# Changing a minibinder against a Haloferax SWIM domain protein

The target is a zinc finger SWIM domain-containing protein from Haloferax.

Target sequence: MPPDRGEQIDAVLTDIDEEDLQTFVRDELSRDSGMLGRFLARFGTGPGKSHTEYNQDVNDLFEKHTDRYPVVVEAIDFSQFTDVGEHYHERGRYRQAAAVYRGLVAGIDDNIHLVDAAYDYYARVFREGLAEREGAKPPSSRSIEDASREGIQRPHESQTR

Starting binder sequence: GVYVWQFPYEDDTDLYIVLYKKKTFLVEAPKSGDISKMEVIENKSATEEEKEAVKRIVQEFIN

Predicted structure:
């Protein structure tokens, strides 16, 4: 049977020259801003992006998804932000994680007029992004339903929709 | 509806994102829930009534 992908990767990593690996990583990170963001969140020691820079990145993402129509017609993948926030949080770099979430929320707020179910949209973005990382502990995020159950008036009793 | 997300920020403060009356608010709050030490941070104008309501929402969430 052929070796699985993990076994192929491990074999290469065992034998590869360290300088060649670093060159490959540098080149790939230079070409992929999402991968760079995740890399810096996991391994970097610098301050990271500000919440304003993340806000702009989110605005750019919305612009990409509305270049043909002035409305969002395809689901936008926000995992490039939620993954970064989670990596910072796992390292205890809470200011950097908060900057990601500040920027994400502000950027969605800037563009919420382009989507239909505005309040449900936030819940879907945060729930979907966090759920993709099963086993990872999200930053004390509580879903809107969870927050409503724990300390805020319960929506299902008042039934707004 | 009212929506709240809590994110750790520092040892004695957390960051909250609050959706209230179709506006988004960002609140830095002490873990104690002391409303006098909460700060509403947002990019859009908000009335003092809205800011006070949001702080109370965060306080209820903490408690």
């Amino acid at each position: 049977m052929p070796p699985d992908r993990g076994e192929q990767i491990d074999a290469v990593l065992t034998d590869i020259d360290e300088e060649d690996l670093q060159t490959f990583v540098r080149d790939e990170l230079s070409r992929d801003s999402g991968m760079l963001g995740r890399f810096l969140a996991r391994f970097g020691t610098g301050p990271g992006k500000s919440h304003t820079e993340y806000n702009q990145d989110v605005n750019d993402l919305f612009e990409k998804h509305t270049d043909r129509y002035p409305v969002v017609v395809e689901a936008i993948d926000f995992s490039q932000f939620t993954d970064v926030g989670e990596h910072y949080h796992e390292r205890g770099r809470y200011r950097q994680a908060a900057a990601v979430y500040r920027g994400l929320v502000a950027g969605i707020d800037d563009n919420i007029h382009l989507v239909d179910a505005a309040y449900d949209y936030y819940a879907r973005v945060f729930r979907e992004g966090l759920a993709e990382r099963e086993g990872a502990k999200p930053p004390s995020s509580r879903s809107i339903e969870d927050a409503s159950r724990e300390g805020i008036q319960r929506p299902h009793e008042s039934q707004t929709r | 509806g009212v929506y709240v997300w809590q994110f750790p920020y520092e040892d004695d403060t957390d960051l909250y994102i609050v959706l209230y009356k179709k506006k988004t608010f960002l609140v830095e709050a002490p873990k104690s829930g002391d409303i006098s030490k909460m700060e509403v941070i947002e990019n859009k104008s908000a009335t003092e009534e809205e800011k006070e309501a949001v702080k109370r929402i965060v306080q209820e969430f903490i408690n």

The complex structures, and the binding outcomes drawn from them, are all computed rather than measured.

## Round 1: V4R and L26R

Is the binder with V4R and L26R predicted to bind more strongly than the starting design?

Result: No, far more weakly. Binder L26, on strand 3, lies against target R102, while binder V4, on strand 1, has no stable partner. An arginine at 26 could repel R102, but the variant cannot be placed reliably and either change may be responsible. The starting design remains the current lead.

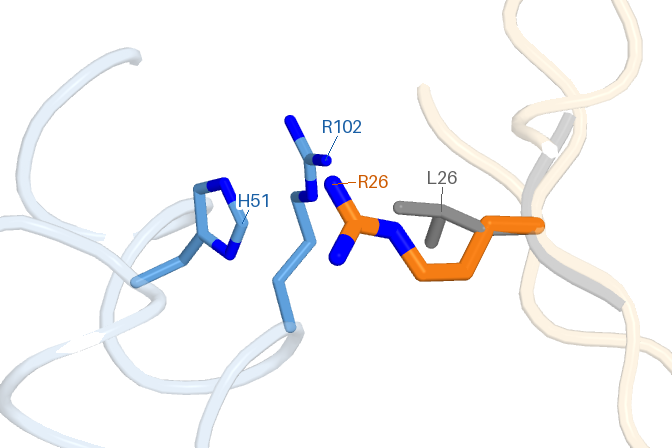
L26R near target H51 and R102, overlaid on the earlier pose, with the old side chain gray, the new one orange and target residues blue. The close-ups each come from a single predicted structure, whose polar contacts are dashed; the text counts only contacts that most of the models share.

## Round 2: V4D and L19I

Do V4D and L19I strengthen the binder's modelled hold on the target?

Result: No, predicted binding gets weaker. Binder L19, on strand 2, rests against target Y122. Isoleucine branches closer to the backbone and may meet that ring less well, while aspartate is generally a poor strand former. With no dependable pose, both explanations stay open.

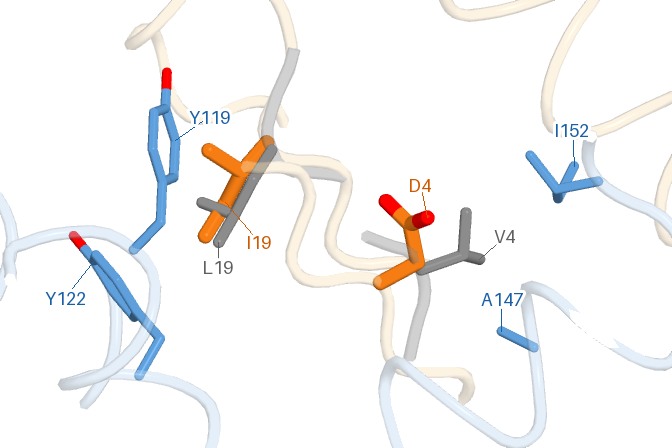
V4D and L19I overlaid on the earlier pose, with target Y119, Y122, A147 and I152.

## Round 3: Q6P, L19I, L26T and E60K

Do Q6P, L19I, L26T and E60K improve the predicted fit at the interface?

Result: No, computed binding worsens. Binder Q6 and E60 only graze target P139 and I152, respectively, but proline could disrupt strand 1 regardless. Threonine at 26 also offers target R102 less nonpolar surface than leucine does. The variant's own contacts are uncertain.

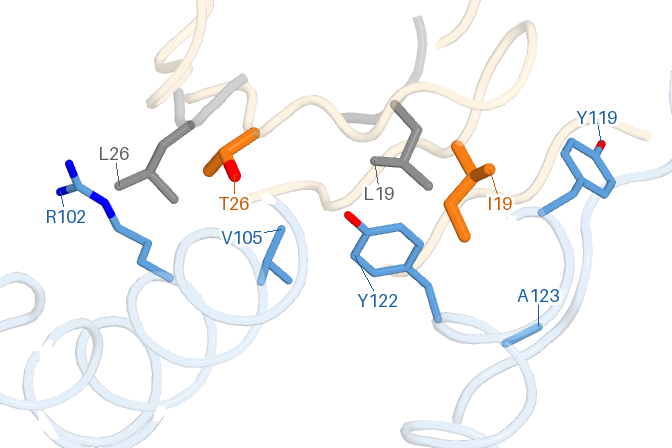
L19I and L26T with target R102, V105, Y119, Y122 and A123.

## Round 4: P8S, L15I, K44N and E60M

Before P8S, L15I, K44N and E60M go on an order sheet, are they expected to hurt binding?

Result: Yes, predicted binding suffers. Binder P8 sits in a loop against target H89 and Y94, and binder L15 covers target A98; the other two positions make only glancing contact. Serine may loosen the loop, or isoleucine may fit less well, but no trustworthy pose tells these apart.

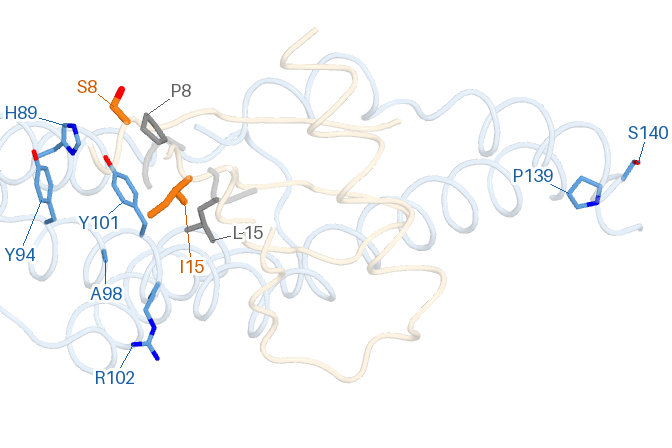
P8S and L15I with target H89, Y94, A98 and Y101.

## Round 5: F7E and K23M

Do F7E and K23M hurt or help predicted binding?

Result: They hurt. Binder F7, on strand 1, meets the ring of target Y101, whereas binder K23 hardly reaches target Y119. The variant has no clear placement, though putting a carboxylate where an aromatic ring was packed is a plausible cost.

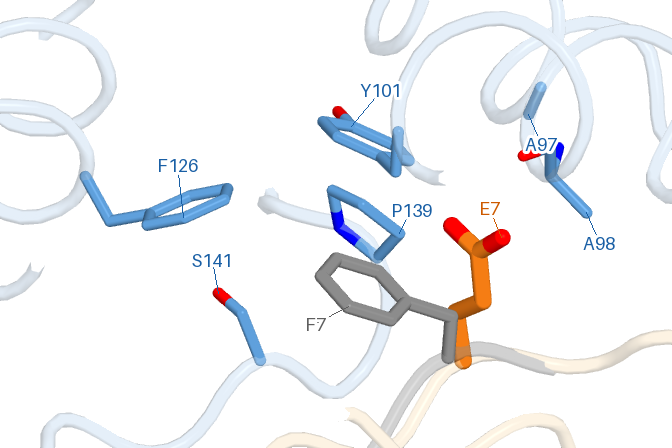
F7E overlaid on the earlier pose, with target A97, A98, Y101 and F126.

## Round 6: L15F and F61V

Is the L15F and F61V variant a stronger predicted binder than the current lead?

Result: No, about equivalent. The binder shifts, yet phenylalanine at 15 covers target A98 as leucine did, suggesting room for a larger hydrophobic group. Position 61, in the binder's helix, has no lasting target contact before or after. Neither change is kept.

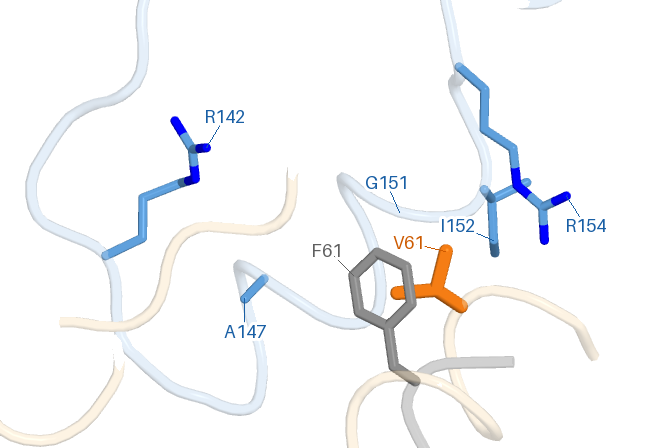
F61V with target R142, A147, I152 and R154.

## Round 7: V2F and T24R

Do V2F and T24R tighten the binder's predicted grip?

Result: No, modelled binding weakens. Binder V2 lies against target I152, and binder T24, on strand 3, against target V105. A long, charged arginine seems ill suited to that nonpolar neighbour, although the bulkier residue at 2 could also interfere. No reliable pose emerges.

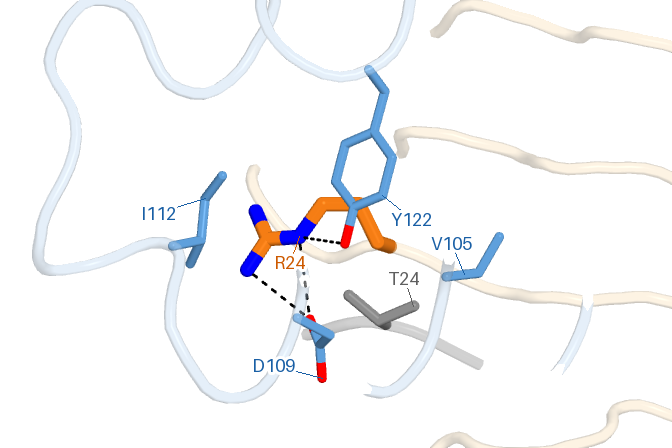
T24R with target V105, D109, I112 and Y122.

## Round 8: W5E, E10Q, L19R and K44L

Do W5E, E10Q, L19R and K44L make the modelled surfaces more complementary?

Result: No, predicted binding worsens greatly. In the current lead, binder W5 and L19 meet target F126 and Y122, and binder E10 forms a salt bridge with target R95. The changes put charges at two hydrophobic contacts and remove the charge that bridge needs. Any of these could explain why the variant finds no settled position.

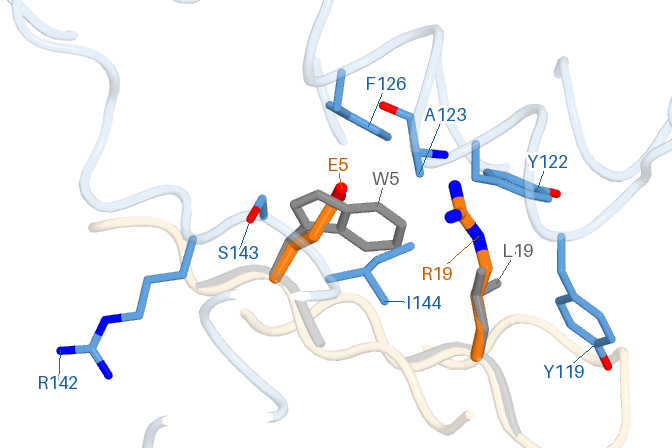
W5E and L19R overlaid on the earlier pose, with target Y119, Y122, A123 and F126.

## Round 9: F7L, E10P and E60R

Would ordering the binder with F7L, E10P and E60R cost any predicted binding?

Result: Yes, it suffers. Proline at 10 cannot form the salt bridge to target R95, and it constrains the loop. Leucine offers target Y101 a smaller partner, and arginine reverses the charge at binder position 60. The new pose is uncertain, and the loss cannot be assigned to one change.

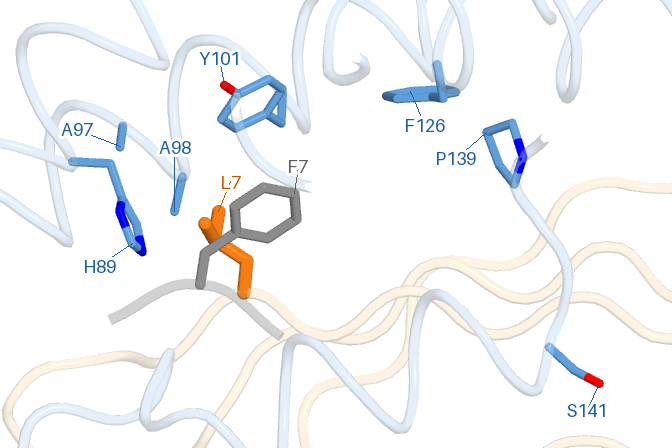
F7L with target H89, A98, Y101 and F126.

## Round 10: Y3W, W5F, E60F and F61Y

Are Y3W, W5F, E60F and F61Y predicted to help or hurt binding?

Result: They hurt. Binder Y3 lies against target Y119 and I144, and binder W5 against target F126. Both strand 1 positions stay aromatic, yet the variant cannot be placed with confidence. Ring size may matter, though the two helix changes could contribute too.

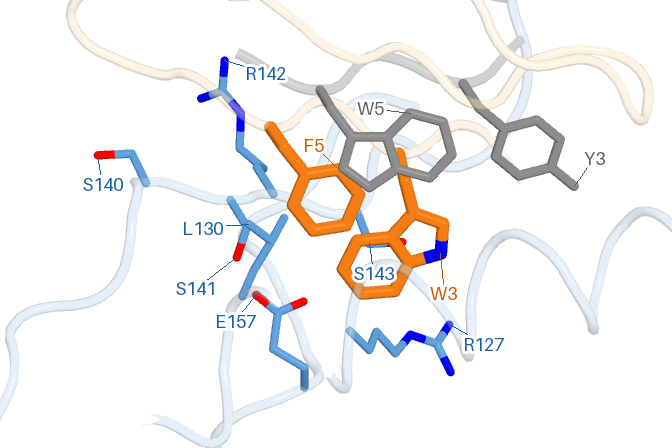
Y3W and W5F with target R127, L130, R142 and E157.

## Round 11: Q6K, P8L and F61Y

Does the Q6K, P8L and F61Y variant bind more strongly than the current lead in the prediction?

Result: No, about equally. In a shifted pose, binder L8 loses proline's contacts with target H89 and Y94, and binder K6 only skims the surface. Binder Y61 now meets target K137 and P138 and hydrogen bonds to the K137 backbone. Gain and loss may cancel, and nothing carries forward.

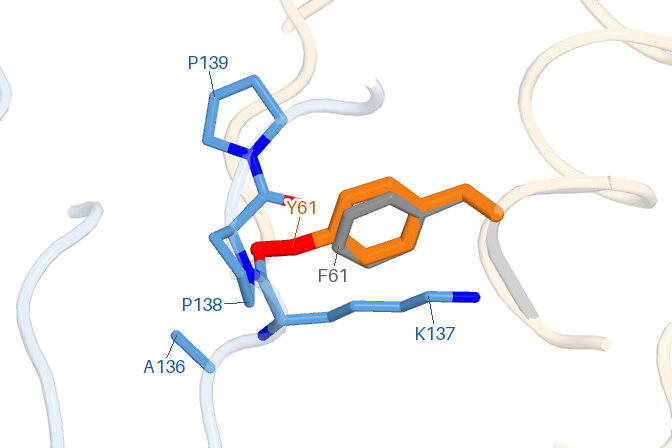
F61Y with target A136, K137, P138 and P139, the old binder overlaid on the new pose.

## Round 12: T24V, I41V and N63Q

Do T24V, I41V and N63Q strengthen the computed hold on the target?

Result: Yes, predicted binding strengthens. At binder position 24, valine replaces threonine's hydroxyl with a methyl group, keeps the contact with target V105 and also reaches target F126. A fully nonpolar side chain plausibly suits this patch better.

The shorter binder V41 now only brushes target R102, and position 63 still has no stable partner. As the pose shifts, binder K44 gains a backbone hydrogen bond to target D109. No change is tested alone, and all three enter the current lead.

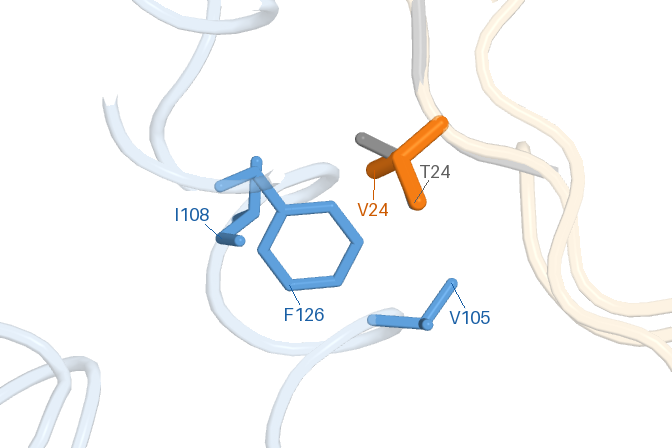
T24V with target V105, I108 and F126, the old binder overlaid on the new pose.

## Round 13: Q6E, F7L and K22G

Do Q6E, F7L and K22G improve the modelled match to the target?

Result: No, predicted binding is about unchanged. The pose moves, but binder L7 still meets target Y101, so a ring appears unnecessary there. Glycine at 22 gives up most of lysine's contact with target Y119, and binder E6 has no steady partner. The current lead stays.

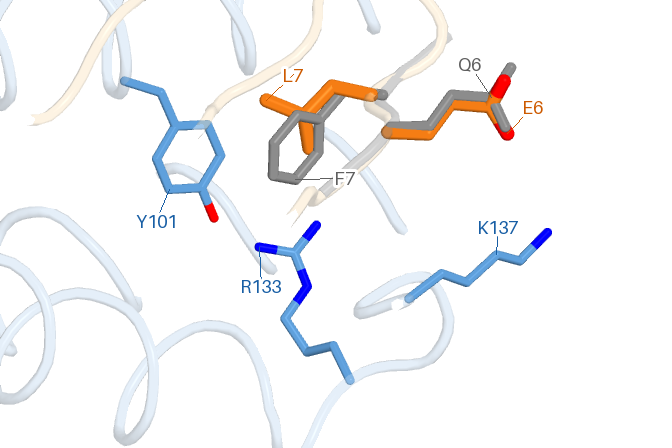
F7L and Q6E with target Y101, R133 and K137, the old binder overlaid on the new pose.

## Round 14: P8L, L26Y, E42I and S45Q

Before anyone orders P8L, L26Y, E42I and S45Q, do they harm predicted binding?

Result: No, they are essentially neutral. With the binder repositioned, its L8 keeps target H89 and Y94, reaches target K137 and adds a backbone hydrogen bond to H89. Binder Y26 stays on target R102 while trading V105 for Y101.

Isoleucine at 42, on strand 4, still covers target V105 and A106 but loses glutamate's salt bridge to R102. Binder V24 also leaves target F126, and binder K44 loses its bond to target D109. These effects may balance, and the changes are dropped.

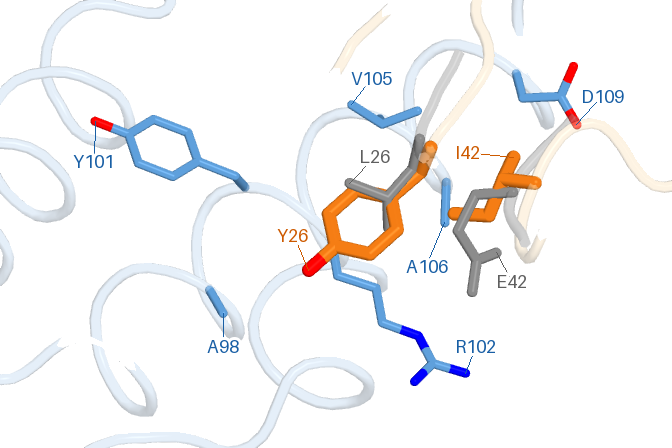
E42I and L26Y with target Y101, R102, V105, A106 and D109.

## Round 15: Y9V, L19W and K31D

Do Y9V, L19W and K31D help or hurt modelled binding?

Result: They hurt. In the current lead, binder L19 sits against target A123 and F126, where tryptophan may be too bulky. Valine may also fall short of target A98, which binder Y9 covers. Binder K31 has no regular contact, and the variant's pose is unresolved.

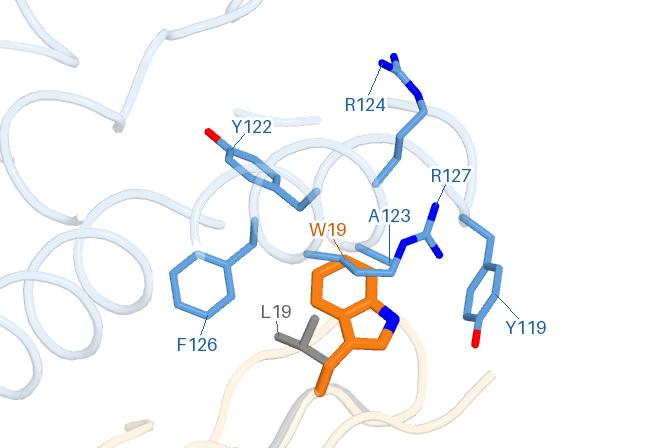
L19W overlaid on the earlier pose, with target Y122, A123, F126 and R127.

## Round 16: F7L and P8K

Is the F7L and P8K variant expected to bind more strongly than the current lead?

Result: Yes, far more strongly. Binder L7 retains target Y101. Binder K8 lies against target Y94 and makes a backbone hydrogen bond to target H89, and the shifted pose brings binder Y9 onto target R95.

Replacing proline frees a backbone NH and may let the loop settle differently. That is probably not the whole explanation, since L8 makes a similar bond in the neutral round 14. F7L likewise appears earlier without a gain, so the credit belongs to the pair, and both join the current lead.

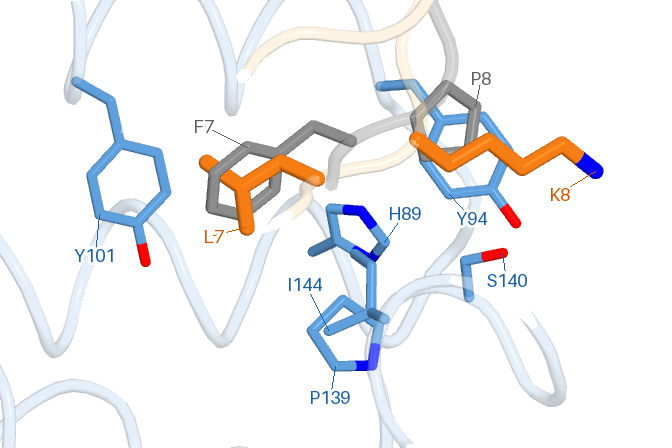
P8K and F7L with target H89, Y94 and Y101.

## Round 17: Q6E, V41I, N43P and F61Y

Do Q6E, V41I, N43P and F61Y give the binder a firmer predicted hold?

Result: Yes, computed binding strengthens. Restoring the larger isoleucine at 41 recovers contact with target R102. Binder P43 rests on target D109, which asparagine only grazed, and binder Y61 gains a backbone hydrogen bond to target R142. Position 6 still has no steady partner.

The pose shifts, bringing binder L7 onto target H89 and binder E42 onto target V105. Binder L26 leaves V105, and binder K44 and S45 lose backbone bonds to target D109. Better packing may outweigh these losses, and all four changes carry forward together.

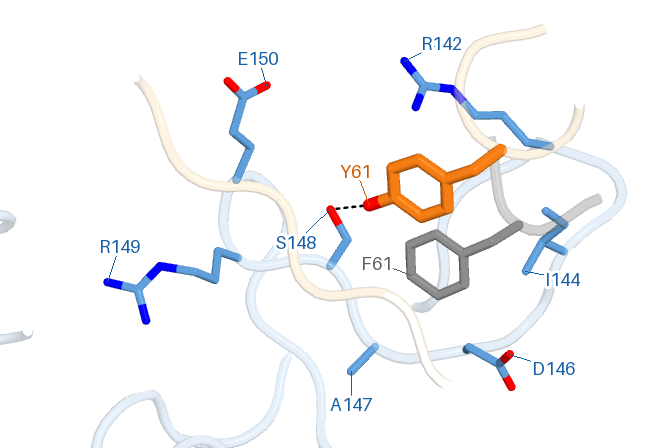
F61Y with target R142, I144, D146 and R149.

## Round 18: Y3S, Y9R and E42D

Do Y3S, Y9R and E42D improve predicted complementarity?

Result: No, modelled binding worsens sharply. Binder Y3 now hydrogen bonds to target R127 and lies against both it and target P155, a reach that serine lacks. Arginine at 9 could repel target R95, and the shorter aspartate at 42 may strain the salt bridge to target R102. Without a credible pose these remain inferences, and the current lead stands.

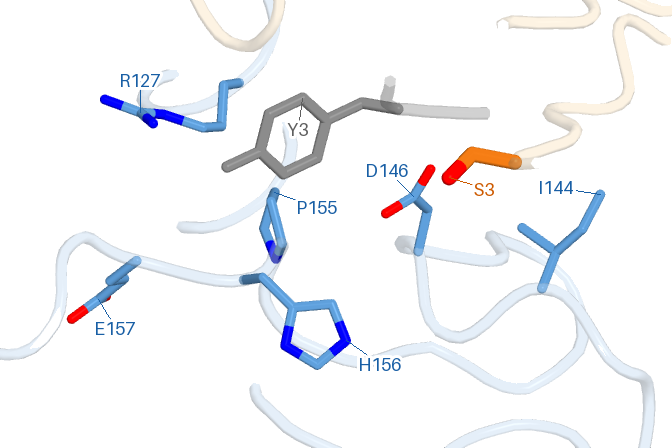
Y3S overlaid on the earlier pose, with target R127, I144, P155 and E157.

## Round 19: W5I, K22W, E42V and S45H

If W5I, K22W, E42V and S45H go on the order sheet, is binding expected to suffer?

Result: Yes, predicted binding suffers badly. Binder I5 keeps target F126 and L130 but loses tryptophan's contact with R127. Binder V42 cannot form the salt bridge to target R102, and binder H45 loses serine's hydrogen bond to target D109. Binder W22 meets target Y119 as lysine did.

In the altered pose, binder L7 leaves target H89, binder K8 loses its bond to that residue, and binder I17 trades target Y101 for V105. The cost may be spread across these losses, and none of the changes is kept.

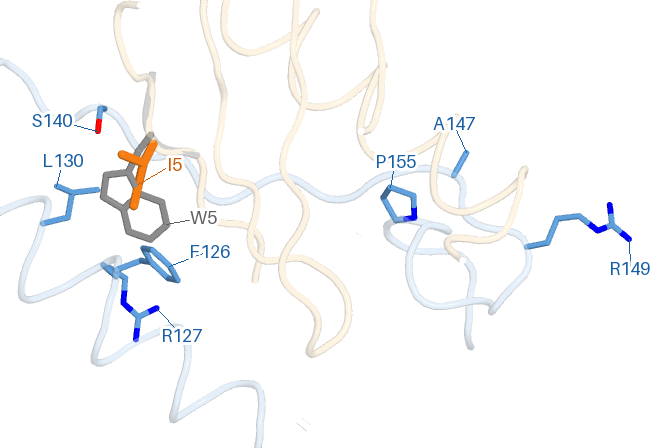
W5I with target F126, R127, L130 and P155.

## The best design and what the target favors

The best design is the one from round 17, predicted to bind far better than the start. It carries Q6E, F7L, P8K, T24V, N43P, F61Y and N63Q, with position 41 back at isoleucine.

Final binder sequence: GVYVWELKYEDDTDLYIVLYKKKVFLVEAPKSGDISKMEVIEPKSATEEEKEAVKRIVQEYIQ

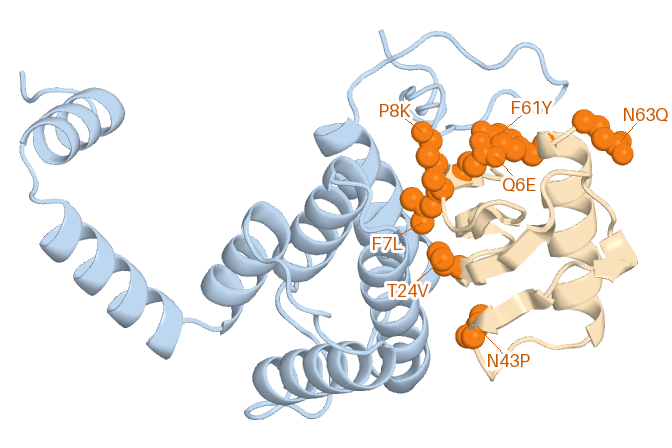
The whole final complex, with the target pale blue, the binder pale orange and side chains that differ from the start as orange spheres.

The predictions favor a hydrophobic strand face laid across the target's helices. Binder Y3 and W5 supply large rings around target F126, R127 and L130. Binder L7, L15, I17, L19 and V24 supply aliphatic groups for target A98, Y101, V105, Y122, A123 and F126, while binder L26 and I41 lie against target R102.

Around that face, they favor acids at binder positions 10 and 42, paired with target R95 and R102, and a small hydrogen bonding residue at 45 for target D109. In the loop beside target H89, Y94 and R95, they favor binder K8, together with L7, and a tyrosine at 9.

Because the changes always come in groups, advice on single positions is tentative. The predictions argue against charges at binder positions 5, 7, 19, 24 and 26, against arginine facing the target's arginines, and against replacing binder Y3, W5, E10 or L19, even with similar residues.